# Testing side-chain swaps in a nanobody against a DUF4911 domain-containing protein

The target is a DUF4911 domain-containing protein from Desulfitibacter.

Target sequence: MNFDKEISILVKVATSEIDFLNKILEGYEGTALVTTENPQEGLVRLYTALSMKTMLLELLQKLPREVKVIDITE

Starting nanobody, numbered sequentially along the chain: QVQLVESGGGLVQAGGSLRLSCAASGFTGLIGAMGWYRQAPGKEREFVAAINSFLDTTYYADSVKGRFTISRDNAKNTVYLQMNSLKPEDTAVYYCAVTESLSPGREEFYDYWGQGTQVTVSS

Modelled complex:
């Protein structure tokens, strides 16, 4: 079932922006589960449903911070 | 390494059309967005259009909306700019740019730039 499939998006942000990213995504609870994979490199993994992929990417695109997509695992 | 190759520039009369192409090669990671900027003599470089690689959302400067169309071919990492109803004020060097960032409208996030292609619109 595609709408229940878990995916992850690995993003890179400046290390000083990890806390900002975590707090923003907490405000959109149910959109993604956030895990900091490598804080020294600014690597944060977002777990979400496939059906939420577009909404999550739109949210990240609108942030006033640089967010680079490193990998999308579906 | 990463290379951006622009083509399609030239001289055209006002009201005419040109289609710019930019082929990106050498990328091993994900492209976040591709876009076009332009710079006329004595002016700062300005945003023209961009397309987000993940969302396929397009963005245009107000001065080109309705006249220019950006598109891309994912299979070849190529972006196109169709320029219709050209005006003398569109005269500039047009630069292809690529960012790994999701935010296609912020020039400072574009890490890779082409050499530029001249577009000259005669009055």
């Amino acid at each position: 079932m595609n709408f229940d499939k878990e995916i992850s998006i690995l993003v890179k942000v400046a290390t000083s922006e990890i806390d900002f990213l975590n707090k923003i995504l907490e405000g959109y609870e149910g959109t993604a589960l956030v895990t900091t994979e490598n804080p020294q490199e600014g690597l944060v993994r977002l777990y979400t449903a496939l059906s939420m992929k577009t909404m999550l990417l739109e949210l990240l695109q609108k942030l006033p911070r640089e967010v680079k997509v490193i990998d999308i695992t579906e | 390494q990463v290379q951006l190759v622009e083509s399609g520039g030239g001289l055209v009369q006002a009201g005419g059309s040109l289609r710019l192409s930019c082929a990106a090669s050498g990328f091993t990671g994900l492209i976040g967005a591709m876009g076009w900027y332009r710079q006329a003599p004595g002016k700062e470089r300005e945003f023209v259009a961009a397309i987000n690689s993940f969302l396929d959302t397009t963005y245009y400067a107000d001065s080109v909306k309705g006249r220019f169309t950006i598109s891309r071919d994912n299979a070849k990492n190529t972006v196109y700019l169709q320029m219709n109803s050209l005006k003398p004020e569109d005269t500039a060097v047009y630069y292809c740019a690529v960012t790994e960032s999701l935010s296609p409208g912020r020039e400072e996030f574009y890490d890779y730039w082409g050499q530029g292609t001249q577009v000259t619109v005669s009055s």

All structures and binding effects described here are computed predictions; none has been measured in a laboratory.

1. What does S103I do in CDR3, where a small polar side chain gives way to a branched, greasy one? The swap is predicted to impair binding, so the starting nanobody remains the reference. In the reference, the side chain of Ser103 hydrogen-bonds to the backbone of the target's Gln61, near the end of a helix. Isoleucine cannot make that bond, and the model does not settle on a position for its side chain. The likely cost is the lost hydrogen bond, since a purely hydrocarbon side chain has nothing to offer a polar backbone group.

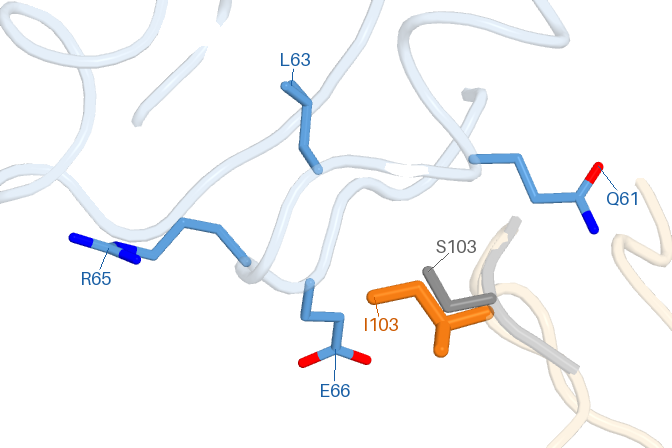
Close-up of S103I, with the old side chain in gray, the new one in orange and target residues Gln61, Leu63, Arg65 and Glu66 in blue. Throughout, dashed lines are the polar contacts of just the one model drawn; only those that persist from model to model count as bonds in the text.

2. What if three positions change together, A33G + L102I + F109Y, the first in CDR1 and the other two in CDR3? Predicted affinity increases, and this design becomes the new reference. Residue 33 has no steady target contact before or after. Ile102 keeps everything Leu102 had: packing against Leu57, Leu60, Gln61, Val67 and Val69, plus a backbone-to-backbone hydrogen bond with Val67. At 109, phenylalanine lies against Arg65 and Glu66; tyrosine stays against Glu66 and adds a side-chain hydrogen bond to that residue's backbone. Elsewhere, Leu30 now also reaches Ile70 and Asp71, and the side chain of Ser101 bonds to the backbone of Val67. Tyrosine's hydroxyl may contribute to the gain, but the three swaps are not separated.

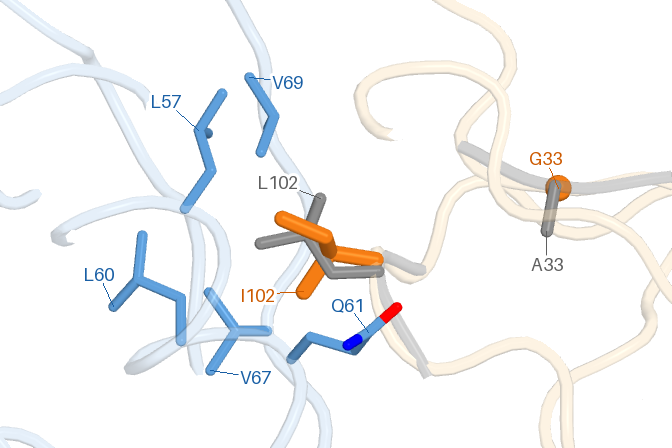
Close-up of L102I and A33G, with target residues Leu57, Leu60, Gln61, Val67 and Val69.

3. How does the reference respond to L30D + Y59F + Y109D, which touches all three binding loops? The combination is predicted to be severely damaging and is not carried forward. Leu30, in CDR1, rests on the target's Val69, Ile70 and Asp71; Asp30 makes only slight contact with the first two. In CDR2, Phe59 still lies against Gln61 but lacks the hydrogen bond that Tyr59 makes. In CDR3, Asp109 replaces a tyrosine bonded to the backbone of Glu66 and sits close to that acidic residue. Repulsion between the two negative charges is a plausible part of the loss, though the trio cannot show how much each swap contributes.

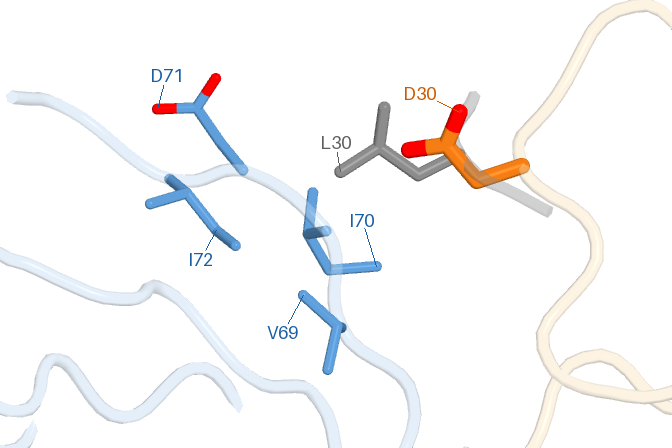
Close-up of L30D, with target residues Val69, Ile70, Asp71 and Ile72.

4. What follows from E100Q + I102G + D111I, three swaps within CDR3? Binding is predicted to weaken greatly, and the reference is unchanged. Before the swaps, Glu100 and Asp111 each form a salt bridge with the target's Lys68, while Ile102 fills a greasy patch formed largely by Leu57, Leu60, Val67 and Val69. Afterward, the model gives no trustworthy placement for any of the three new residues. Two negative charges facing a lysine are gone, and glycine has no side chain to cover the patch. Either change could hurt, and this design does not tell them apart.

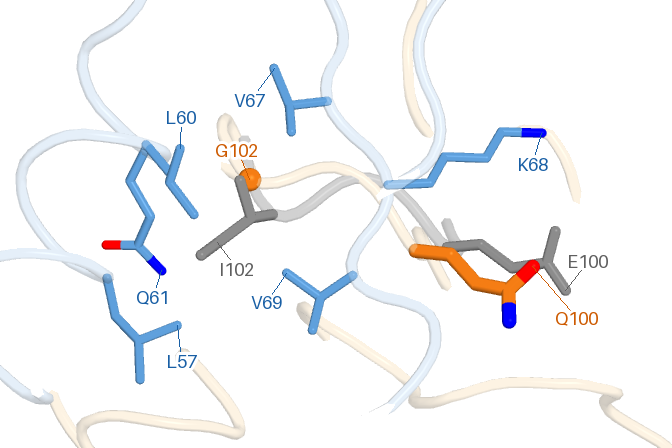
Close-up of I102G and E100Q, with target residues Leu57, Leu60, Gln61, Val67, Lys68 and Val69.

5. What does I102T alone do at the center of CDR3, trading a hydrocarbon side chain for one of similar shape that carries a hydroxyl? It is predicted to weaken binding, and Ile102 stays. Thr102 keeps the backbone-to-backbone bond with Val67, and its side chain gains hydrogen bonds to the backbones of Leu60 and Val67. In exchange, it gives up packing against Leu57, Gln61 and Val69. Nearby, Phe54 picks up Leu57 while Leu55 loses Gln61. The new polar bonds apparently do not repay the lost greasy contact, which fits a pocket lined mostly by hydrocarbon side chains.

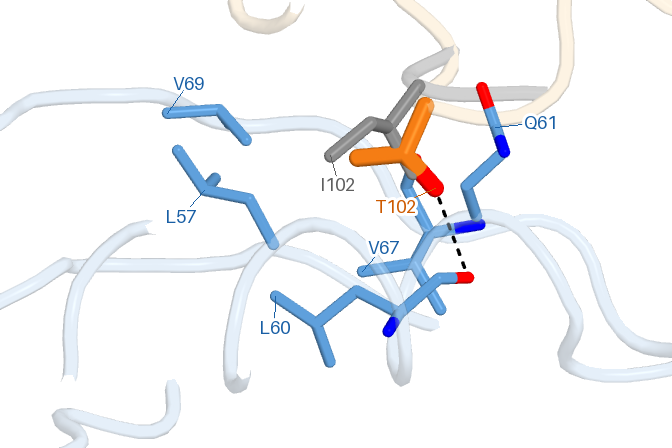
Close-up of I102T, with target residues Leu57, Leu60, Gln61, Val67 and Val69.

6. What does G105L do further along CDR3, where a residue with no side chain becomes a bulky one? This swap is predicted to improve binding, and the design carrying it becomes the reference. Neither Gly105 nor Leu105 has a steady contact with the target. The recorded shifts are in neighbors: Pro104 now rests on Gln61, while Leu30 loses Asp71 and Leu55 loses Gln61. One contact gained against two lost does not explain the improvement, so its cause stays open.

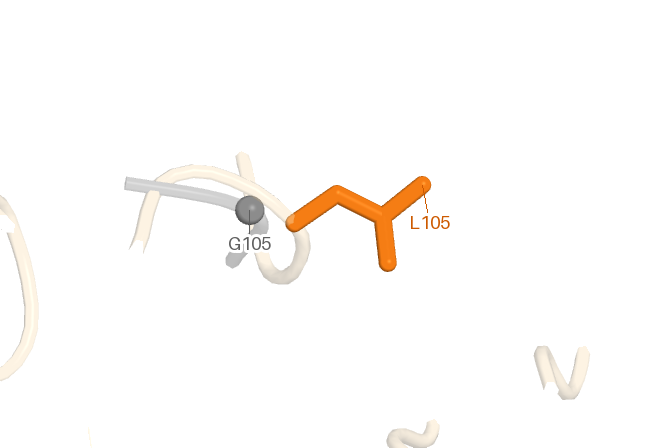
Close-up of G105L, with no target residue close enough to be drawn.

7. What does L55S do in CDR2, where a greasy side chain is exchanged for a small polar one? It is predicted to be highly damaging, so Leu55 is retained. In the reference, Leu55 lies against the target helix at Leu57 and Glu58. Ser55 has no steady contact there, and Ile102, though unchanged, also loses its hold on Leu57. Because this is a single swap, the loss can be assigned to position 55. Serine is probably too short and too polar to replace leucine's cover over Leu57.

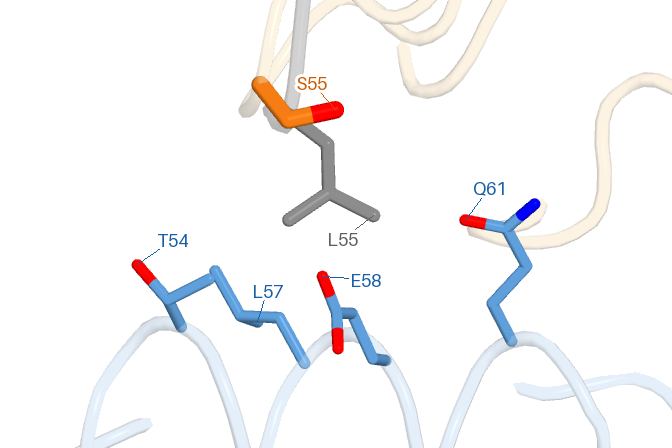
Close-up of L55S, with target residues Thr54, Leu57, Glu58 and Gln61.

8. What does Y109R do, setting a positive charge in CDR3 beside the acidic Glu66? On its own, the swap is predicted to impair binding, and the reference keeps its tyrosine. Tyr109 both lies against Glu66 and hydrogen-bonds through its side chain to that residue's backbone. Arg109 keeps the packing but not the bond, and no salt bridge appears in the model despite the opposite charges. Ser101 also loses its side-chain bond to the backbone of Val67. The two missing hydrogen bonds are the likeliest reason for the drop.

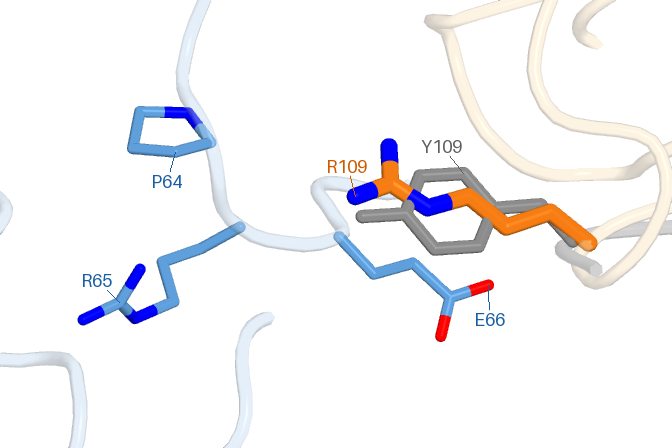
Close-up of Y109R, with target residues Pro64, Arg65 and Glu66.

9. How does L30N + F54I + L55Y fare, with one swap in CDR1 and two side by side in CDR2? This design is predicted to bind far more weakly, and none of its swaps is kept. Asn30 gives up Leu30's packing on Val69 and Ile70 but hydrogen-bonds through its side chain to both of their backbones. Ile54 still reaches Val69 yet loses Ile72, which Phe54 had covered. Tyr55 rests on Leu57 and Glu58, just as Leu55 did. Reduced greasy cover over the strand residues may matter here, but the contacts alone hardly account for so large a loss.

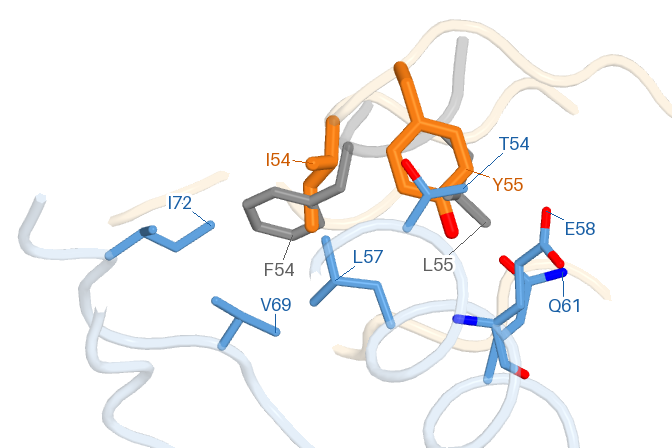
Close-up of L55Y and F54I, with target residues Thr54, Leu57, Glu58, Gln61, Val69 and Ile72.

10. What happens with S101W + S103N + Y109R, three swaps spread along CDR3? Predicted affinity is essentially unchanged, so the reference holds its place. Trp101 spreads over Glu66, Val67 and Lys68 but drops Ser101's bond to the backbone of Val67. Asn103 lies against Gln61 instead of bonding to its backbone. Arg109 loses tyrosine's bond to the backbone of Glu66 but now forms a salt bridge with that residue, as does the unchanged Arg106. Asp111 is no longer crowded against Glu66. The new charge pairs and wider packing may offset the lost hydrogen bonds, leaving the trio tolerated as a set.

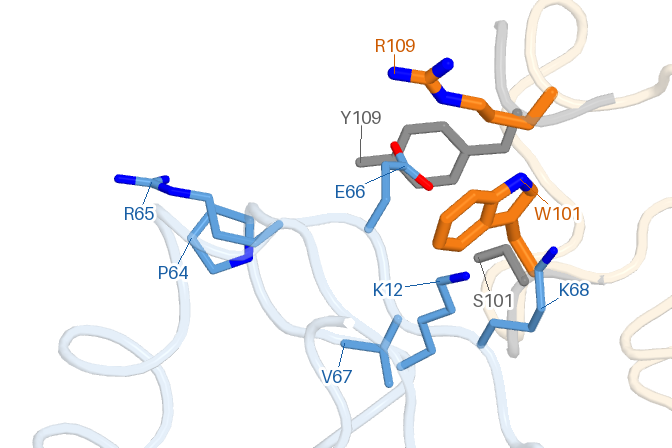
Close-up of S101W and Y109R, with target residues Lys12, Pro64, Arg65, Glu66, Val67 and Lys68.

11. What becomes of the interface with Y59W + E100K + S103R, one swap in CDR2 and two in CDR3? The trio is predicted to weaken binding severely, and the reference is kept. Trp59 lies against Gln61 without Tyr59's hydrogen bond. Lys100 replaces a glutamate that pairs with the target's Lys68; it still touches that lysine, and its backbone bonds to the backbone of Val69. Arg103 has only faint contact around Gln61, Lys62 and Leu63, and Ser103's bond is gone. Tyr109 and Ser101 lose their hydrogen bonds too, while Leu30, Leu55 and Thr57 gain contacts. Placing lysine against lysine probably hurts, but its share is unknown.

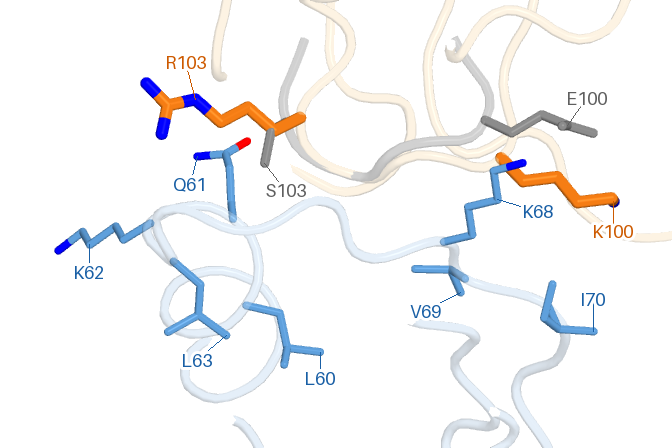
Close-up of E100K and S103R, with target residues Leu60, Gln61, Lys62, Leu63, Lys68, Val69 and Ile70.

12. What does Y59L + S101Q + Y109L do, with leucine replacing two tyrosines? Binding is predicted to suffer a large loss, and both tyrosines stay in the reference. Leu59 has no steady contact, where Tyr59 hydrogen-bonds to Gln61. Leu109 only grazes Glu66 and cannot make tyrosine's bond to its backbone. Gln101, by contrast, keeps Ser101's bond to the backbone of Val67 and adds contact with Lys68. Pro104 also leaves Gln61. The loss of two tyrosine hydroxyls is a reasonable explanation, although the swaps are not tested separately here.

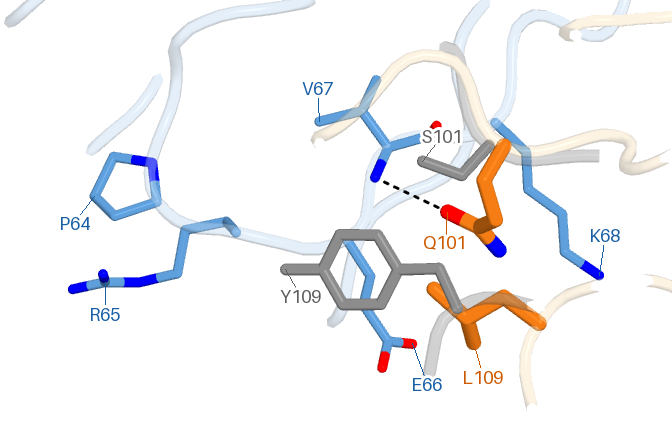
Close-up of S101Q and Y109L, with target residues Pro64, Arg65, Glu66, Val67 and Lys68.

13. How does N52R + E100P + Y109G compare, with one swap in CDR2 and two in CDR3? It is predicted to be strongly damaging, and the reference does not change. Asn52 hydrogen-bonds to Gln61, Glu100 forms a salt bridge with Lys68, and Tyr109 holds Glu66 by packing and a bond to its backbone. None of the replacements has a reliable modeled position, so their new contacts cannot be described. What is certain is that proline has no charge to pair with Lys68 and glycine has no side chain to cover Glu66.

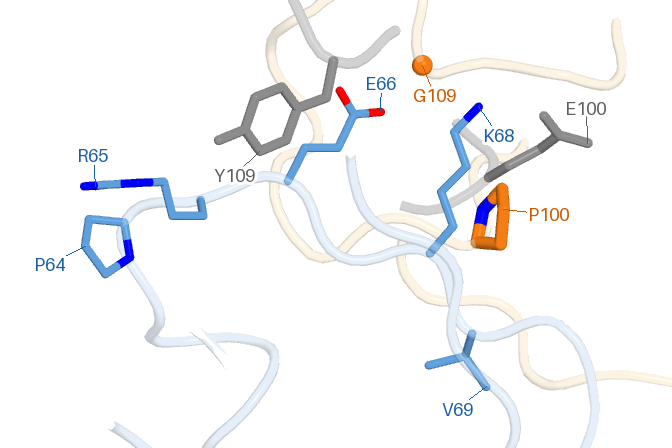
Close-up of E100P and Y109G, with target residues Pro64, Arg65, Glu66, Lys68 and Val69.

14. What does Y59Q do in CDR2 when it is the only swap? Predicted affinity decreases, and Tyr59 remains in the reference. Tyrosine hydrogen-bonds to the target's Gln61; glutamine, though also polar, makes no steady contact. Pro104 loses its place against Gln61 as well, while Asp111 gains a salt bridge with Lys68 that evidently does not make up the difference. Glutamine is shorter than tyrosine and lacks its aromatic ring, which may be why it fails to engage its counterpart.

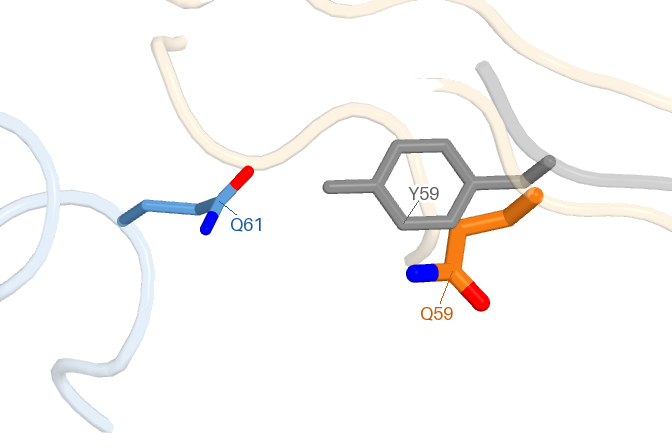
Close-up of Y59Q, with target residue Gln61.

15. What is the effect of L30H + F54M + Y109G, with one swap in each binding loop? The design is predicted to lose a great deal of affinity, so all three original residues stay. His30 shifts from Val69 and Ile70 to Asp71. Met54 keeps Val69 and gains Leu57 but gives up Ile72. Gly109 is left with a trace of contact at Glu66, without tyrosine's hydrogen bond, and Ser103 loses its bond to the backbone of Gln61. Removing the whole side chain at 109 likely contributes, but the other two swaps may do so as well.

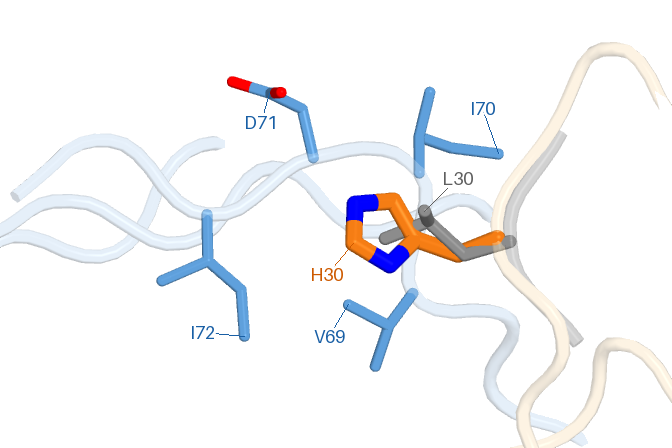
Close-up of L30H, with target residues Val69, Ile70, Asp71 and Ile72.

16. What happens with L30E + L55I + Y59L, one swap in CDR1 and two in CDR2? The set is predicted to be very damaging, and the reference stands. Ile55 rests on Leu57 and Glu58 exactly as Leu55 did. Glu30, however, has only marginal contact with Val69 and Ile70, and Leu59 has none in place of Tyr59's hydrogen bond to Gln61. A charged side chain suits the greasy Val69 and Ile70 poorly, which may explain part of the loss.

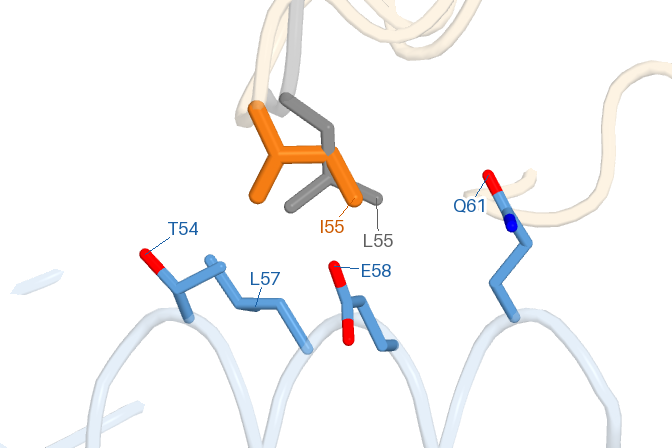
Close-up of L55I, with target residues Thr54, Leu57, Glu58 and Gln61.

17. What does P104Y + R106K + Y109W do in CDR3, where two of the three swaps bring in larger aromatic rings or exchange one for another? It is predicted to weaken binding, and the reference is retained. Tyr104 covers Gln61 as Pro104 did. Lys106 has no steady contact, while Arg106 had only a slight one with Leu63 and Pro64. Trp109 spreads across Arg65 and Glu66 but loses Tyr109's bond to the backbone of Glu66, and the unchanged Tyr59 loses its bond to Gln61. Added aromatic surface seems not to repay those hydrogen bonds.

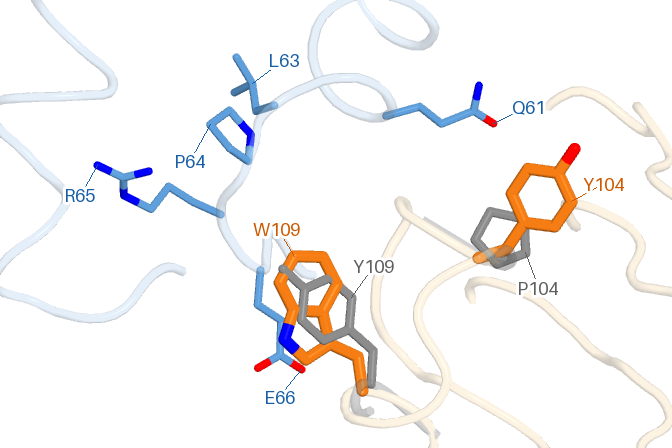
Close-up of Y109W and P104Y, with target residues Gln61, Leu63, Pro64, Arg65 and Glu66.

The best design overall is therefore the start plus A33G + L102I + F109Y + G105L, and it is predicted to bind far more strongly than the start.

Final sequence: QVQLVESGGGLVQAGGSLRLSCAASGFTGLIGGMGWYRQAPGKEREFVAAINSFLDTTYYADSVKGRFTISRDNAKNTVYLQMNSLKPEDTAVYYCAVTESISPLREEYYDYWGQGTQVTVSS

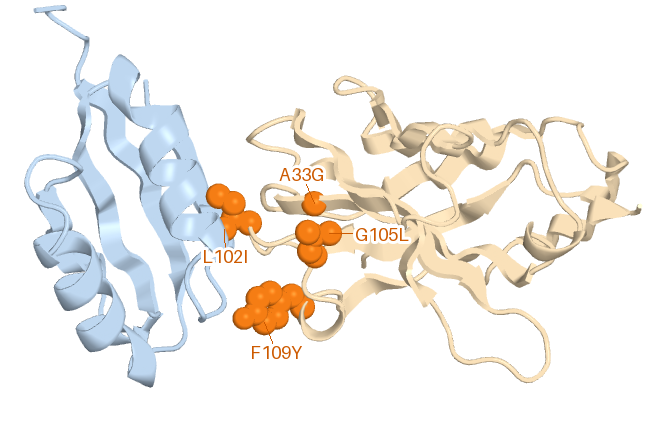
The whole final complex, with the target in pale blue, the binder in pale orange and the side chains that differ from the start as orange spheres.

What does this target want from a binder? The predictions favor greasy side chains over its greasy patches. Position 102 does best with isoleucine, and threonine alone costs affinity. Position 55 needs a side chain that covers Leu57 and Glu58; serine alone is very costly, while isoleucine and tyrosine keep the contacts but appear only in losing groups. Leu30 and Phe54 cover the strand at Val69, Ile70 and Ile72, and their replacements also come only in losing groups.

Around Gln61 and Glu66, the predictions favor side chains that hydrogen-bond. Tyr59 is better than glutamine, and Ser103 better than isoleucine, each in a single swap. Tyr109 is better than arginine alone, although arginine is tolerated alongside Trp101 and Asn103. Asn52 also bonds to Gln61, but its only replacement comes in a group.

Facing Lys68, a negative charge at position 100 makes sense; glutamine, lysine and proline there all belong to heavily losing groups, so the evidence is suggestive. An acidic residue at 109, next to Glu66, is best avoided for similar reasons and with similar doubt. Finally, Leu105 is favored without touching the target, a reminder that contacts do not explain every gain.